The starting design is a 63-residue minibinder of three helices, modelled against an antigenic cell wall galactomannoprotein from Conoideocrella luteorostrata, or possibly one domain of it.

Target: MLVKSVLGAAVFAATALADLTSVNNALIKINKDIGSLNTTINGWDGQLFSAIPILAQSWGLEGTIKSGTKTADSSGPLNFDETLVIADSTADVAISAHSILANMVATKPKFDKIIVGTPFALGILKNLRNETAALATSIISKVPAELQPIAKELVGGIDADFAAAVKTYGG

Starting binder: SREELMEKLFKVVKKSANEFAGEDADDDDDDDDDENDEFHLENVELFIESMDDEQLEELEELL

Folding the sequences together gives this model.
Amino acid sequence: MLVKSVLGAAVFAATALADLTSVNNALIKINKDIGSLNTTINGWDGQLFSAIPILAQSWGLEGTIKSGTKTADSSGPLNFDETLVIADSTADVAISAHSILANMVATKPKFDKIIVGTPFALGILKNLRNETAALATSIISKVPAELQPIAKELVGGIDADFAAAVKTYGG
Amino acid sequence: SREELMEKLFKVVKKSANEFAGEDADDDDDDDDDENDEFHLENVELFIESMDDEQLEELEELL
């Protein structure tokens, strides 16, 4: 066993540069998964059996968001330039989140036709809203203090879209 | 039986969800997966309880 812990210290120092890349990649993955789920919802014919992919992909998206939160929790503080990169990816997620939540609202008549469709949709909306809020809290805690108000405004827009969808489904 | 189909569907949906997320099932050994599993098991149960006999038969052939 080497007495020197230099290798361990070097790994931790290198993770400061990997923090941006890991957090940004998590946001890109979340954005991609939102797009995939939205496509699945768009192609859904409104029948219970064909809604099973929506069940699976909403569960998978939850996992992607949880993984992103773990990544953000492990990140050190982001500097100004790193925060600008994260802001770009977060704005993309906000656009995709707005689109899928609007699509969920538009799709409510199809969910209403399934005996358990409305409770199912409401449950996944509330669950994803909670996970998105946790991710947002983690990322904002790493943003420079002078940029946190702007970050909170962007995240507040995403949560407002969730709130509107939840209210539409009776939450 | 509905119970057997529910268990099979839950496993298939969980596997599909993990593949969608690109997450390995061994990323954590802790019990937070069990609590999350209960929420999703309830969702699968809702689906199974909504199916008629023809839908259950079709599902069984797919699984």
């Amino acid at each position: 066993m080497l007495v020197k812990s230099v290798l361990g210290a070097a790994v931790f120092a290198a993770t400061a540069l990997a923090d941006l890349t890991s957090v940004n990649n998590a946001l890109i993955k979340i954005n991609k998964d939102i797009g995939s789920l939205n496509t699945t919802i768009n192609g859904w014919d409104g029948q219970l059996f064909s809604a099973i992919p929506i069940l699976a992909q909403s569960w998978g998206l939850e996992g992607t968001i949880k993984s992103g939160t773990k990544t953000a929790d492990s990140s050190g503080p982001l500097n100004f330039d790193e925060t600008l990169v994260i802001a770009d990816s977060t704005a993309d997620v906000a656009i995709s989140a707005h689109s899928i939540l609007a699509n969920m609202v538009a799709t409510k008549p199809k969910f209403d036709k399934i005996i358990v469709g409305t409770p199912f949709a409401l449950g996944i909306l509330k669950n994803l809203r909670n996970e998105t809020a946790a991710l947002a809290t983690s990322i904002i805690s790493k943003v420079p203090a002078e940029l946190q108000p702007i970050a909170k405004e962007l995240v507040g827009g995403i949560d407002a879209d969730f709130a509107a969808a939840v209210k539409t489904y009776g939450g | 039986s509905r119970e057997e189909l529910m268990e099979k569907l839950f496993k298939v949906v969980k596997k599909s969800a993990n593949e969608f997320a690109g997450e390995d099932a061994d990323d954590d050994d802790d019990d937070d997966d069990d609590e999350n599993d209960e929420f999703h098991l309830e969702n699968v149960e809702l689906f199974i309880e909504s199916m008629d006999d023809e839908q259950l038969e079709e599902l069984e052939e797919l699984l």

Binder helix 1 lies across target W59, helix 2 covers the hydrophobic surface around target L55, V116 and F120, and helix 3 rests on target F49. An acidic loop joins the first two helices. All structures here are predicted, and every effect on binding is a judgment computed from the modelled interface, with nothing measured. Each step makes several replacements in the parent sequence, meaning the best binder so far.

## Step 1: A17R, F47L, L62F

Binder A17 touches target W59, L62 touches target F49, and F47 sits among target L48, A51, I52, L55 and F120. Computed binding goes down sharply. No reliable pose emerges, so the cause is unclear, though arginine may be too large for the space beside the tryptophan.

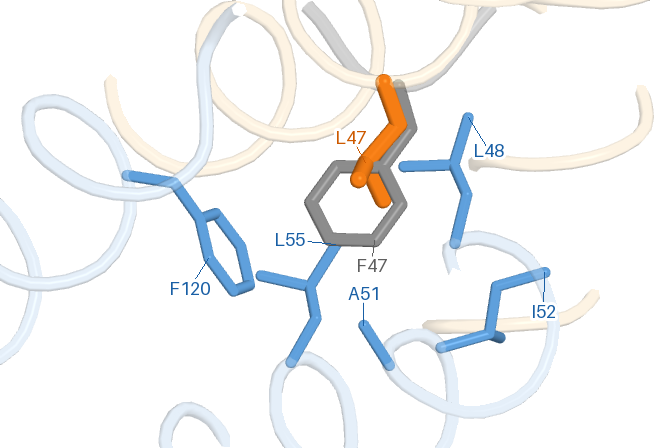
F47L, with the old side chain gray, the new one orange, and target L48, I52, L55 and F120 blue. Only one of the repeated predictions is pictured each time, with dashes for its possible hydrogen bonds; only those that persist from model to model count as bonds in the text.

## Step 2: L9T, A17M, S50W, L59I

These binder positions rest on target I52, W59, V116 and F49, respectively. The variant is predicted to bind far worse and cannot be placed with confidence. Crowding is plausible, since two small side chains become bulky at once.

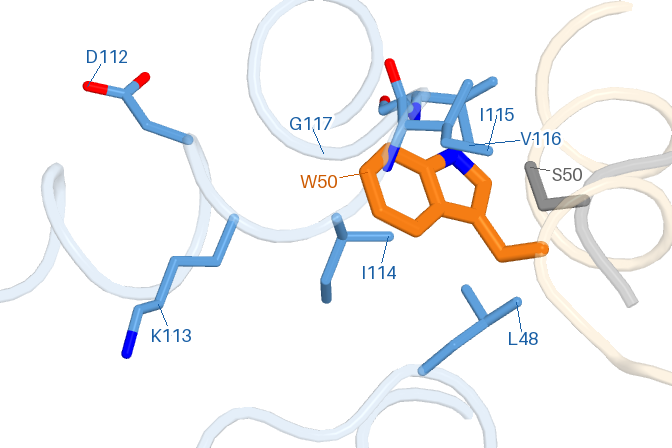
S50W laid onto the parent's pose, near target L48, I115 and V116.

## Step 3: L9I, N43H, E58D, L62S

Binder L9 meets target I52, N43 meets target L55 and F120, and E58 and L62 share target F49. The calculation strongly disfavors this set. Binder I9 and S62 make no steady contact, H43 keeps only F120, and D58 stays on F49. Thinner hydrophobic coverage probably explains the loss.

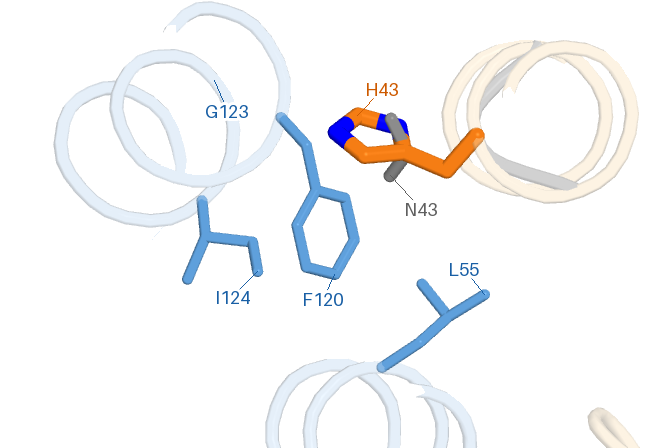
N43H beside target L55, F120, G123 and I124.

## Step 4: E23I, D28N, L59K

In the binder loop, E23 and D28 graze target G63 and K70, while helix 3's L59 lies on target F49. The replacements are expected to reduce affinity greatly. I23 settles against G63, but N28 has no steady partner, and binder positions 58, 59 and 62 all leave F49. A charge facing that ring may dislodge helix 3.

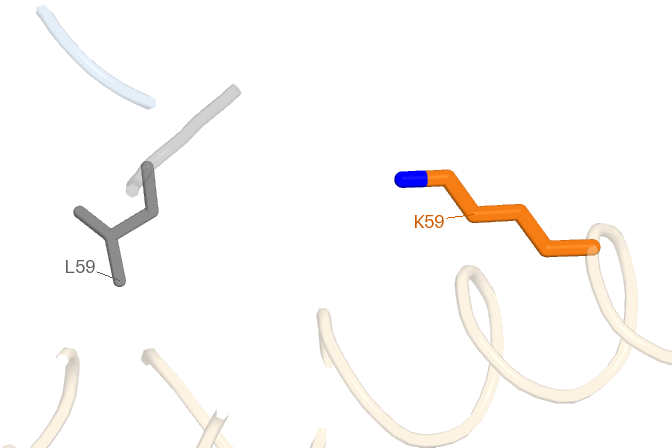
L59K, with the old binder laid onto the new pose and no target residue close enough to draw.

## Step 5: V13L, A17K, F20P, H40M

Binder V13, A17 and H40 surround target W59, with H40 hydrogen bonding to it and to target E62. Binder F20 lies between target D33 and G60. Predicted binding falls steeply, leaving no dependable pose. Proline could disrupt helix 1, and methionine cannot reproduce the histidine's hydrogen bonds.

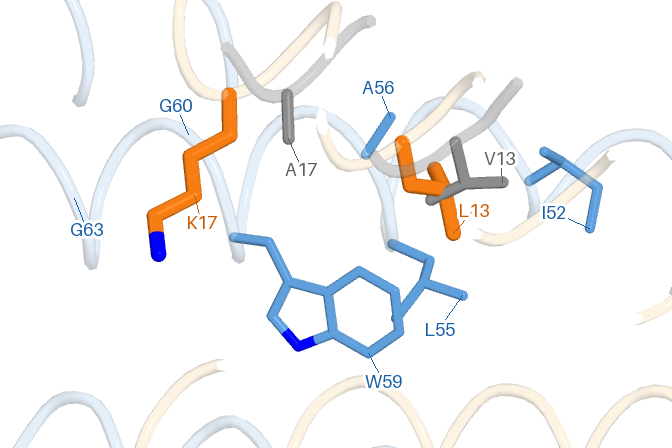
V13L and A17K near target L55, A56, W59 and G60.

## Step 6: F39M, F47E, S50F

Binder F39 contacts target G123 and N127, F47 fills the hydrophobic patch, and S50 touches target V116. Together the changes are predicted to destabilize the complex severely. M39 keeps N127 and F50 adds target I115, but E47 retains only target L48 and F120. Placing a carboxylate among nonpolar side chains is the likeliest cost.

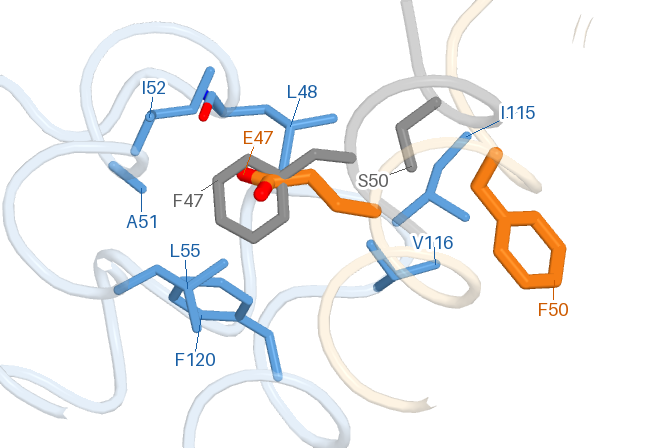
F47E and S50F with target L48, I115, V116 and F120.

## Step 7: L46M, S50Y, L59Q

Binder L46 and S50 both lean on target V116, and L59 on target F49. This combination is heavily disfavored by the calculation. Without a trustworthy pose, one can only suspect the bulk at position 50 or the polar amide at 59.

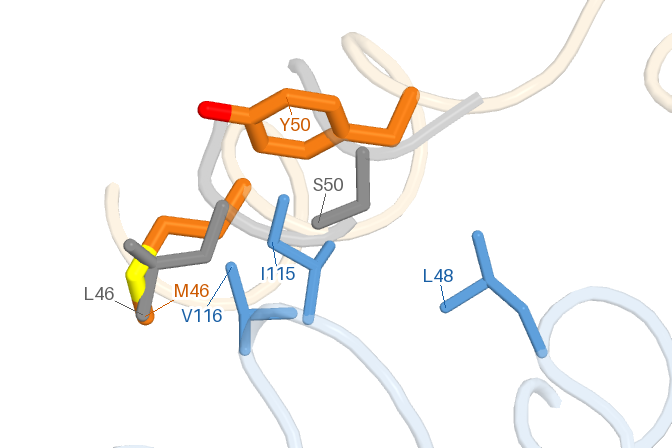
S50Y and L46M near target L48, I115 and V116.

## Step 8: A17G, F20N, E23G, L46I

Binder A17 touches target W59, F20 spans target D33, S36, Q57, G60 and L61, E23 brushes target G63, and L46 meets target V116. Much weaker binding is predicted, and the placement is uncertain. Glycine may loosen helix 1, while asparagine offers little of phenylalanine's packing surface.

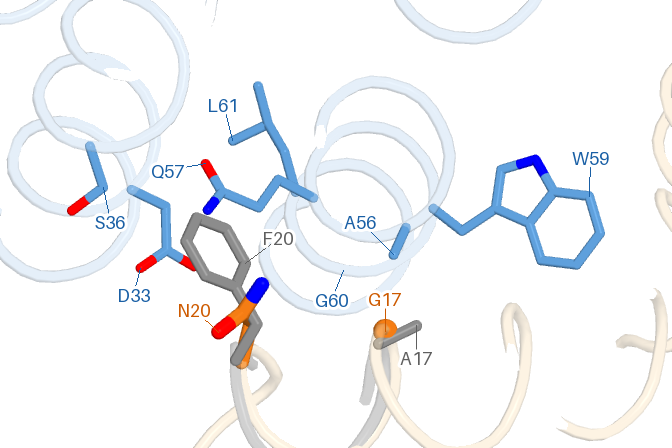
F20N and A17G with target D33, S36, W59 and G60.

## Step 9: L9F, F39K, Q55D

Binder L9 rests on target I52 and F39 on target G123 and N127, while Q55 has no steady partner. The variant is predicted to bind better and becomes the parent sequence.

F9 reaches target L55 as well as I52, K39 keeps N127, and D55 joins the group on target F49. Binder N43 and V44 now engage target W59, the former with a hydrogen bond, although N43 leaves target F120 and F20 leaves target L61. The larger ring at position 9 may fill the interface better, but none of the three replacements is tested alone.

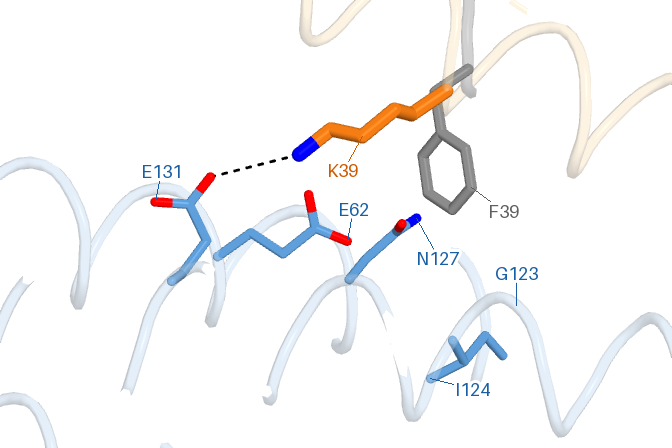
F39K near target E62, G123, N127 and E131.

## Step 10: N36Q, F47V, L62V

Binder N36 skims target K66 and E131, F47 contacts target L48, A51, I52 and F120, and L62 meets target F49. Computed binding goes down. Q36 gains a hydrogen bond to target E62, but V47 reaches only F120 and V62 loses its contact. Valine seems too short for these sites, and it is also a poorer helix former.

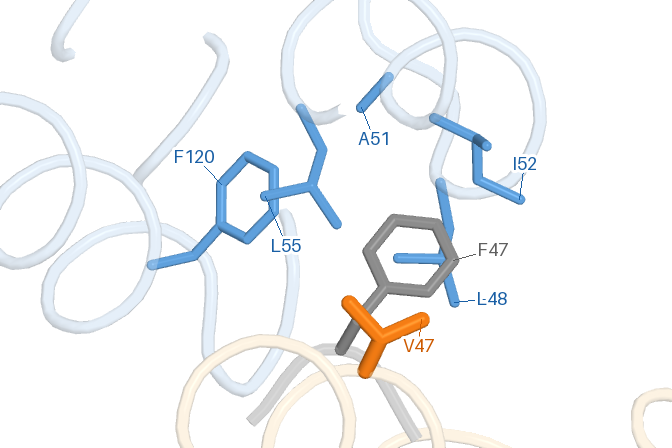
F47V among target L48, A51, I52, L55 and F120.

## Step 11: F20M, D32E, E58R

Binder F20 covers target D33, S36, Q57 and G60, D32 grazes target K66 and K70, and E58 lies on target F49. The set is expected to reduce affinity. E32 forms a salt bridge with K66 and R58 stays on F49, but M20 loses S36 and binder N43 packs less well on target W59. The new ion pair apparently cannot offset the lost packing.

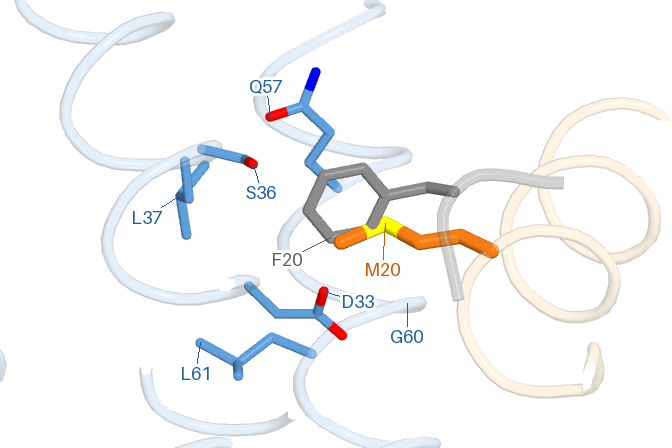
F20M beside target D33, S36, Q57 and G60.

## Step 12: M6A, D32F, F47L

Binder M6 has no steady contact, D32 lies at the edge of target K66 and K70, and F47 occupies the hydrophobic patch. Predicted binding is essentially unchanged, so the parent sequence stays. F32 rests against K70, whereas L47 only brushes target I115 and V116, and binder N43 loses its hydrogen bond to target W59. A gain in the loop could be masking a loss on helix 2.

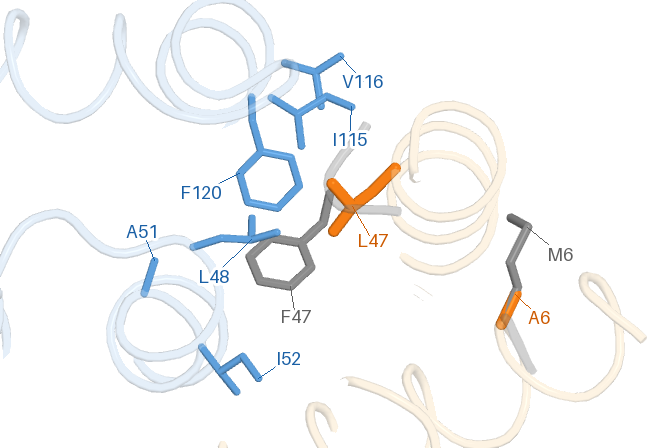
F47L and M6A with target L48, I52, I115, V116 and F120.

## Step 13: D32L, S50N, L59I

Binder D32 lightly touches the same two lysines, S50 now sits on target L48, and L59 is on target F49. The calculation disfavors this variant by a wide margin. L32 finds no steady partner, N50 shifts to target V116, and I59 keeps F49. Binder N43, L46 and E49 each lose packing, suggesting that helix 2 sits less snugly.

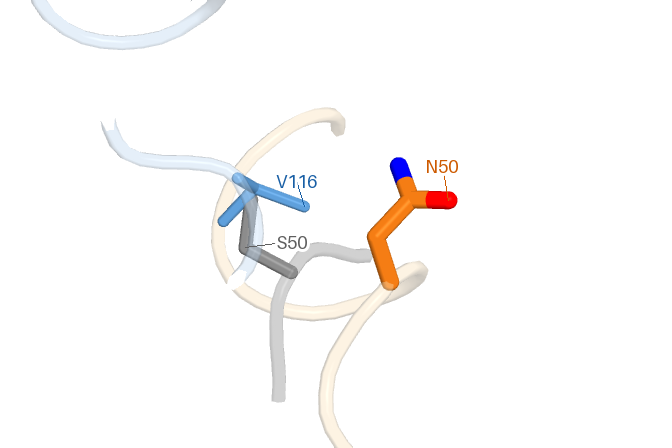
S50N beside target V116, with the old binder laid onto the new pose.

## Step 14: H40I, N43Y, L46Y, M51L

Binder H40 and N43 hydrogen bond to target E62 and W59, respectively. L46 covers target V116, P119 and F120, and M51 bridges target L48 and F49. A large destabilization is predicted, with no convincing pose. Removing both polar partners while inserting two tyrosines may be more than this face can accommodate.

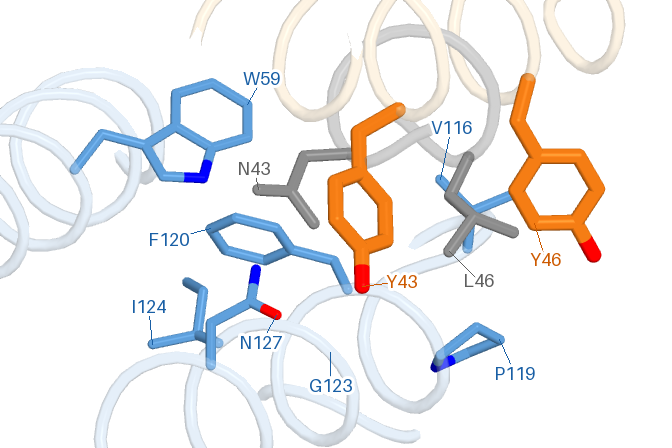
N43Y and L46Y near target W59, V116, P119 and F120.

## Step 15: F10Y, D55T, L59F

Binder F10 contacts target W59, while D55 and L59 contact target F49. Computed binding holds about level, and the replacements are not kept. All three new residues retain those partners, and F59 adds target I52 as binder F47 loses target A51. These positions appear to tolerate changes that preserve their packing.

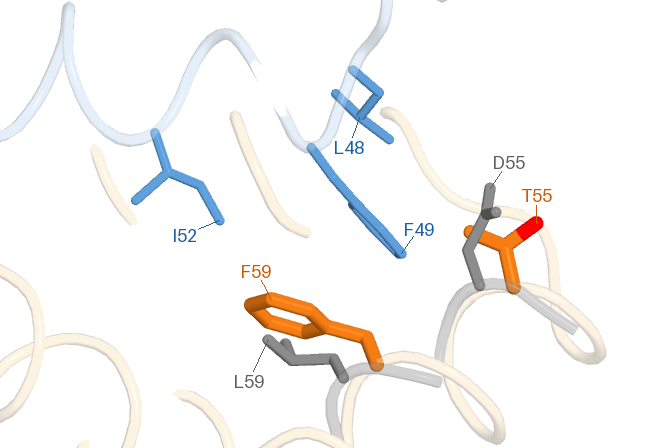
D55T and L59F with target L48, F49 and I52.

## Step 16: F9L, S16T, L59F, L62S

Binder F9 lies on target I52 and L55, S16 grazes target A56, and L59 and L62 share target F49. Expected affinity drops substantially. T16 packs against A56 and F59 again reaches I52, but L9 hardly meets I52 and S62 disengages. Since L59F is tolerated in step 15, suspicion falls mainly on the smaller residues at 9 and 62.

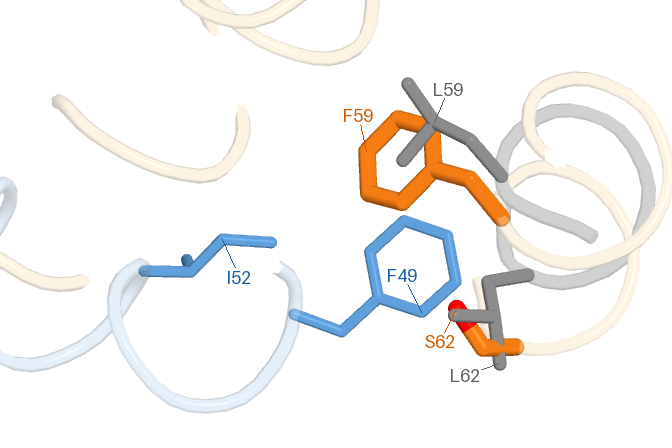
L59F and L62S beside target F49 and I52.

## Step 17: K8R, K14R, D31L, D32F

Binder K8 and D31 have no steady contacts, K14 leans on target W59, and D32 skims target K66 and K70. The changes are predicted to stabilize the complex, and all four enter the parent sequence.

R8 stays free and R14 keeps W59. L31 now lies across target G63, K66, S67 and K70, F32 covers target E62, G63 and K66, and binder N36 gains a hydrogen bond to target E131. Glycine leaves a helix surface exposed, and lysine has a long nonpolar stem, so this polar-looking stretch can accept hydrophobic partners. The loop pair probably drives the gain, though the arginines may contribute.

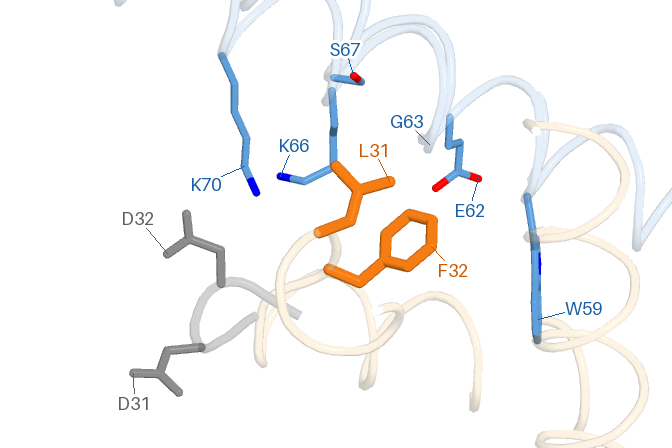
D32F and D31L against target E62, G63, K66, S67 and K70, with the old binder laid onto the new pose.

## Step 18: F9Y, L31I, L46H, S50V

Binder F9 touches target I52 and L55, L31 spans target G63 to K70, and L46 covers target V116, P119 and F120. Binder S50 hydrogen bonds to the backbone of target I115. The variant is predicted to bind much worse. Y9 keeps its partners, but I31 moves to target G60 and G63, H46 loses steady contact, and V50 packs without the hydrogen bond. Weaker anchoring of both the loop and helix 2 is a likely explanation.

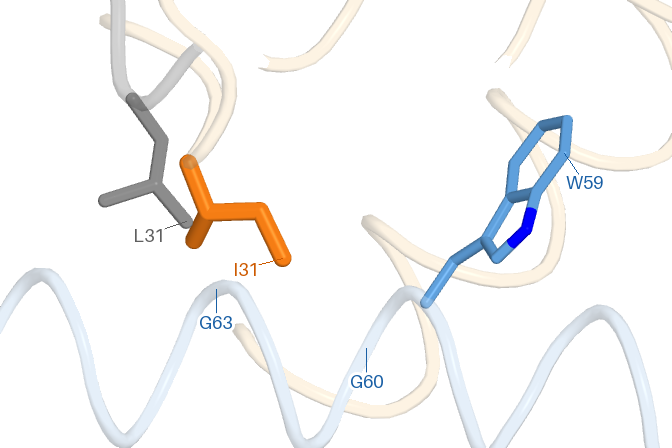
L31I near target W59, G60 and G63, with the old binder laid onto the new pose.

## Step 19: F10M, F20L, D55F

Binder F10 rests on target W59, F20 on target D33, S36, Q57 and G60, and D55 on target F49. Computed binding plunges, and no pose is reliable enough to interpret. Helix 1 may need its flat aromatic rings, or the new ring at 55 may crowd helix 3.

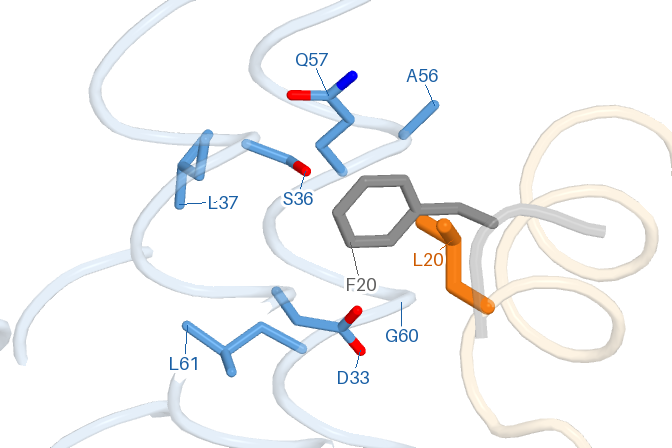
F20L among target D33, S36, Q57 and G60.

## The resulting design and its lessons

The best design comes from step 17 and is predicted to bind far better than the start. It carries L9F, F39K and Q55D from step 9, plus K8R, K14R, D31L and D32F.

Final binder: SREELMERFFKVVRKSANEFAGEDADDDDDLFDDENDEKHLENVELFIESMDDEDLEELEELL

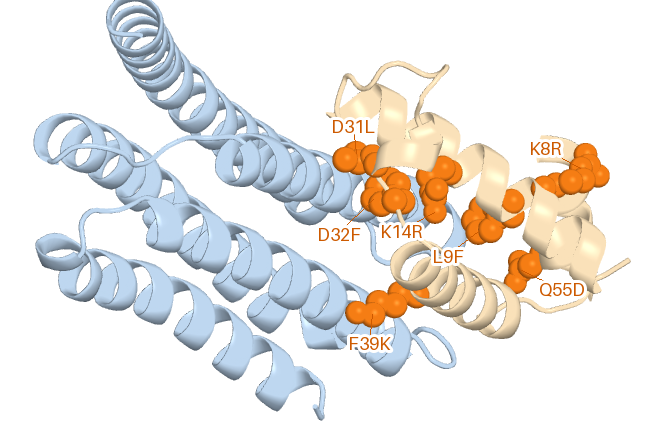
The whole final complex, with the target pale blue, the binder pale orange, and side chains that differ from the start as orange spheres.

The predictions favor enclosing target W59 with binder F10, V13, R14, a small A17 and V44, while H40 and N43 supply hydrogen bonds to target E62 and W59. Around that core they favor phenylalanine at binder 9, 20 and 47, leucine at 46, and a small serine at 50 that can reach the backbone of target I115. Target F49 is best covered by sizeable nonpolar side chains at binder 51, 59 and 62. In the binder loop, leucine at 31 and phenylalanine at 32 suit the surface around target G63 and K66.

Because the replacements come in groups, these preferences are inferences. The calculations generally disfavor sets that put charged, polar or short side chains at binder 47, 59 or 62, enlarge 17 or 50, replace L46, or remove the ring at 20. An extra salt bridge or hydrogen bond elsewhere does not restore predicted binding when that packing is lost.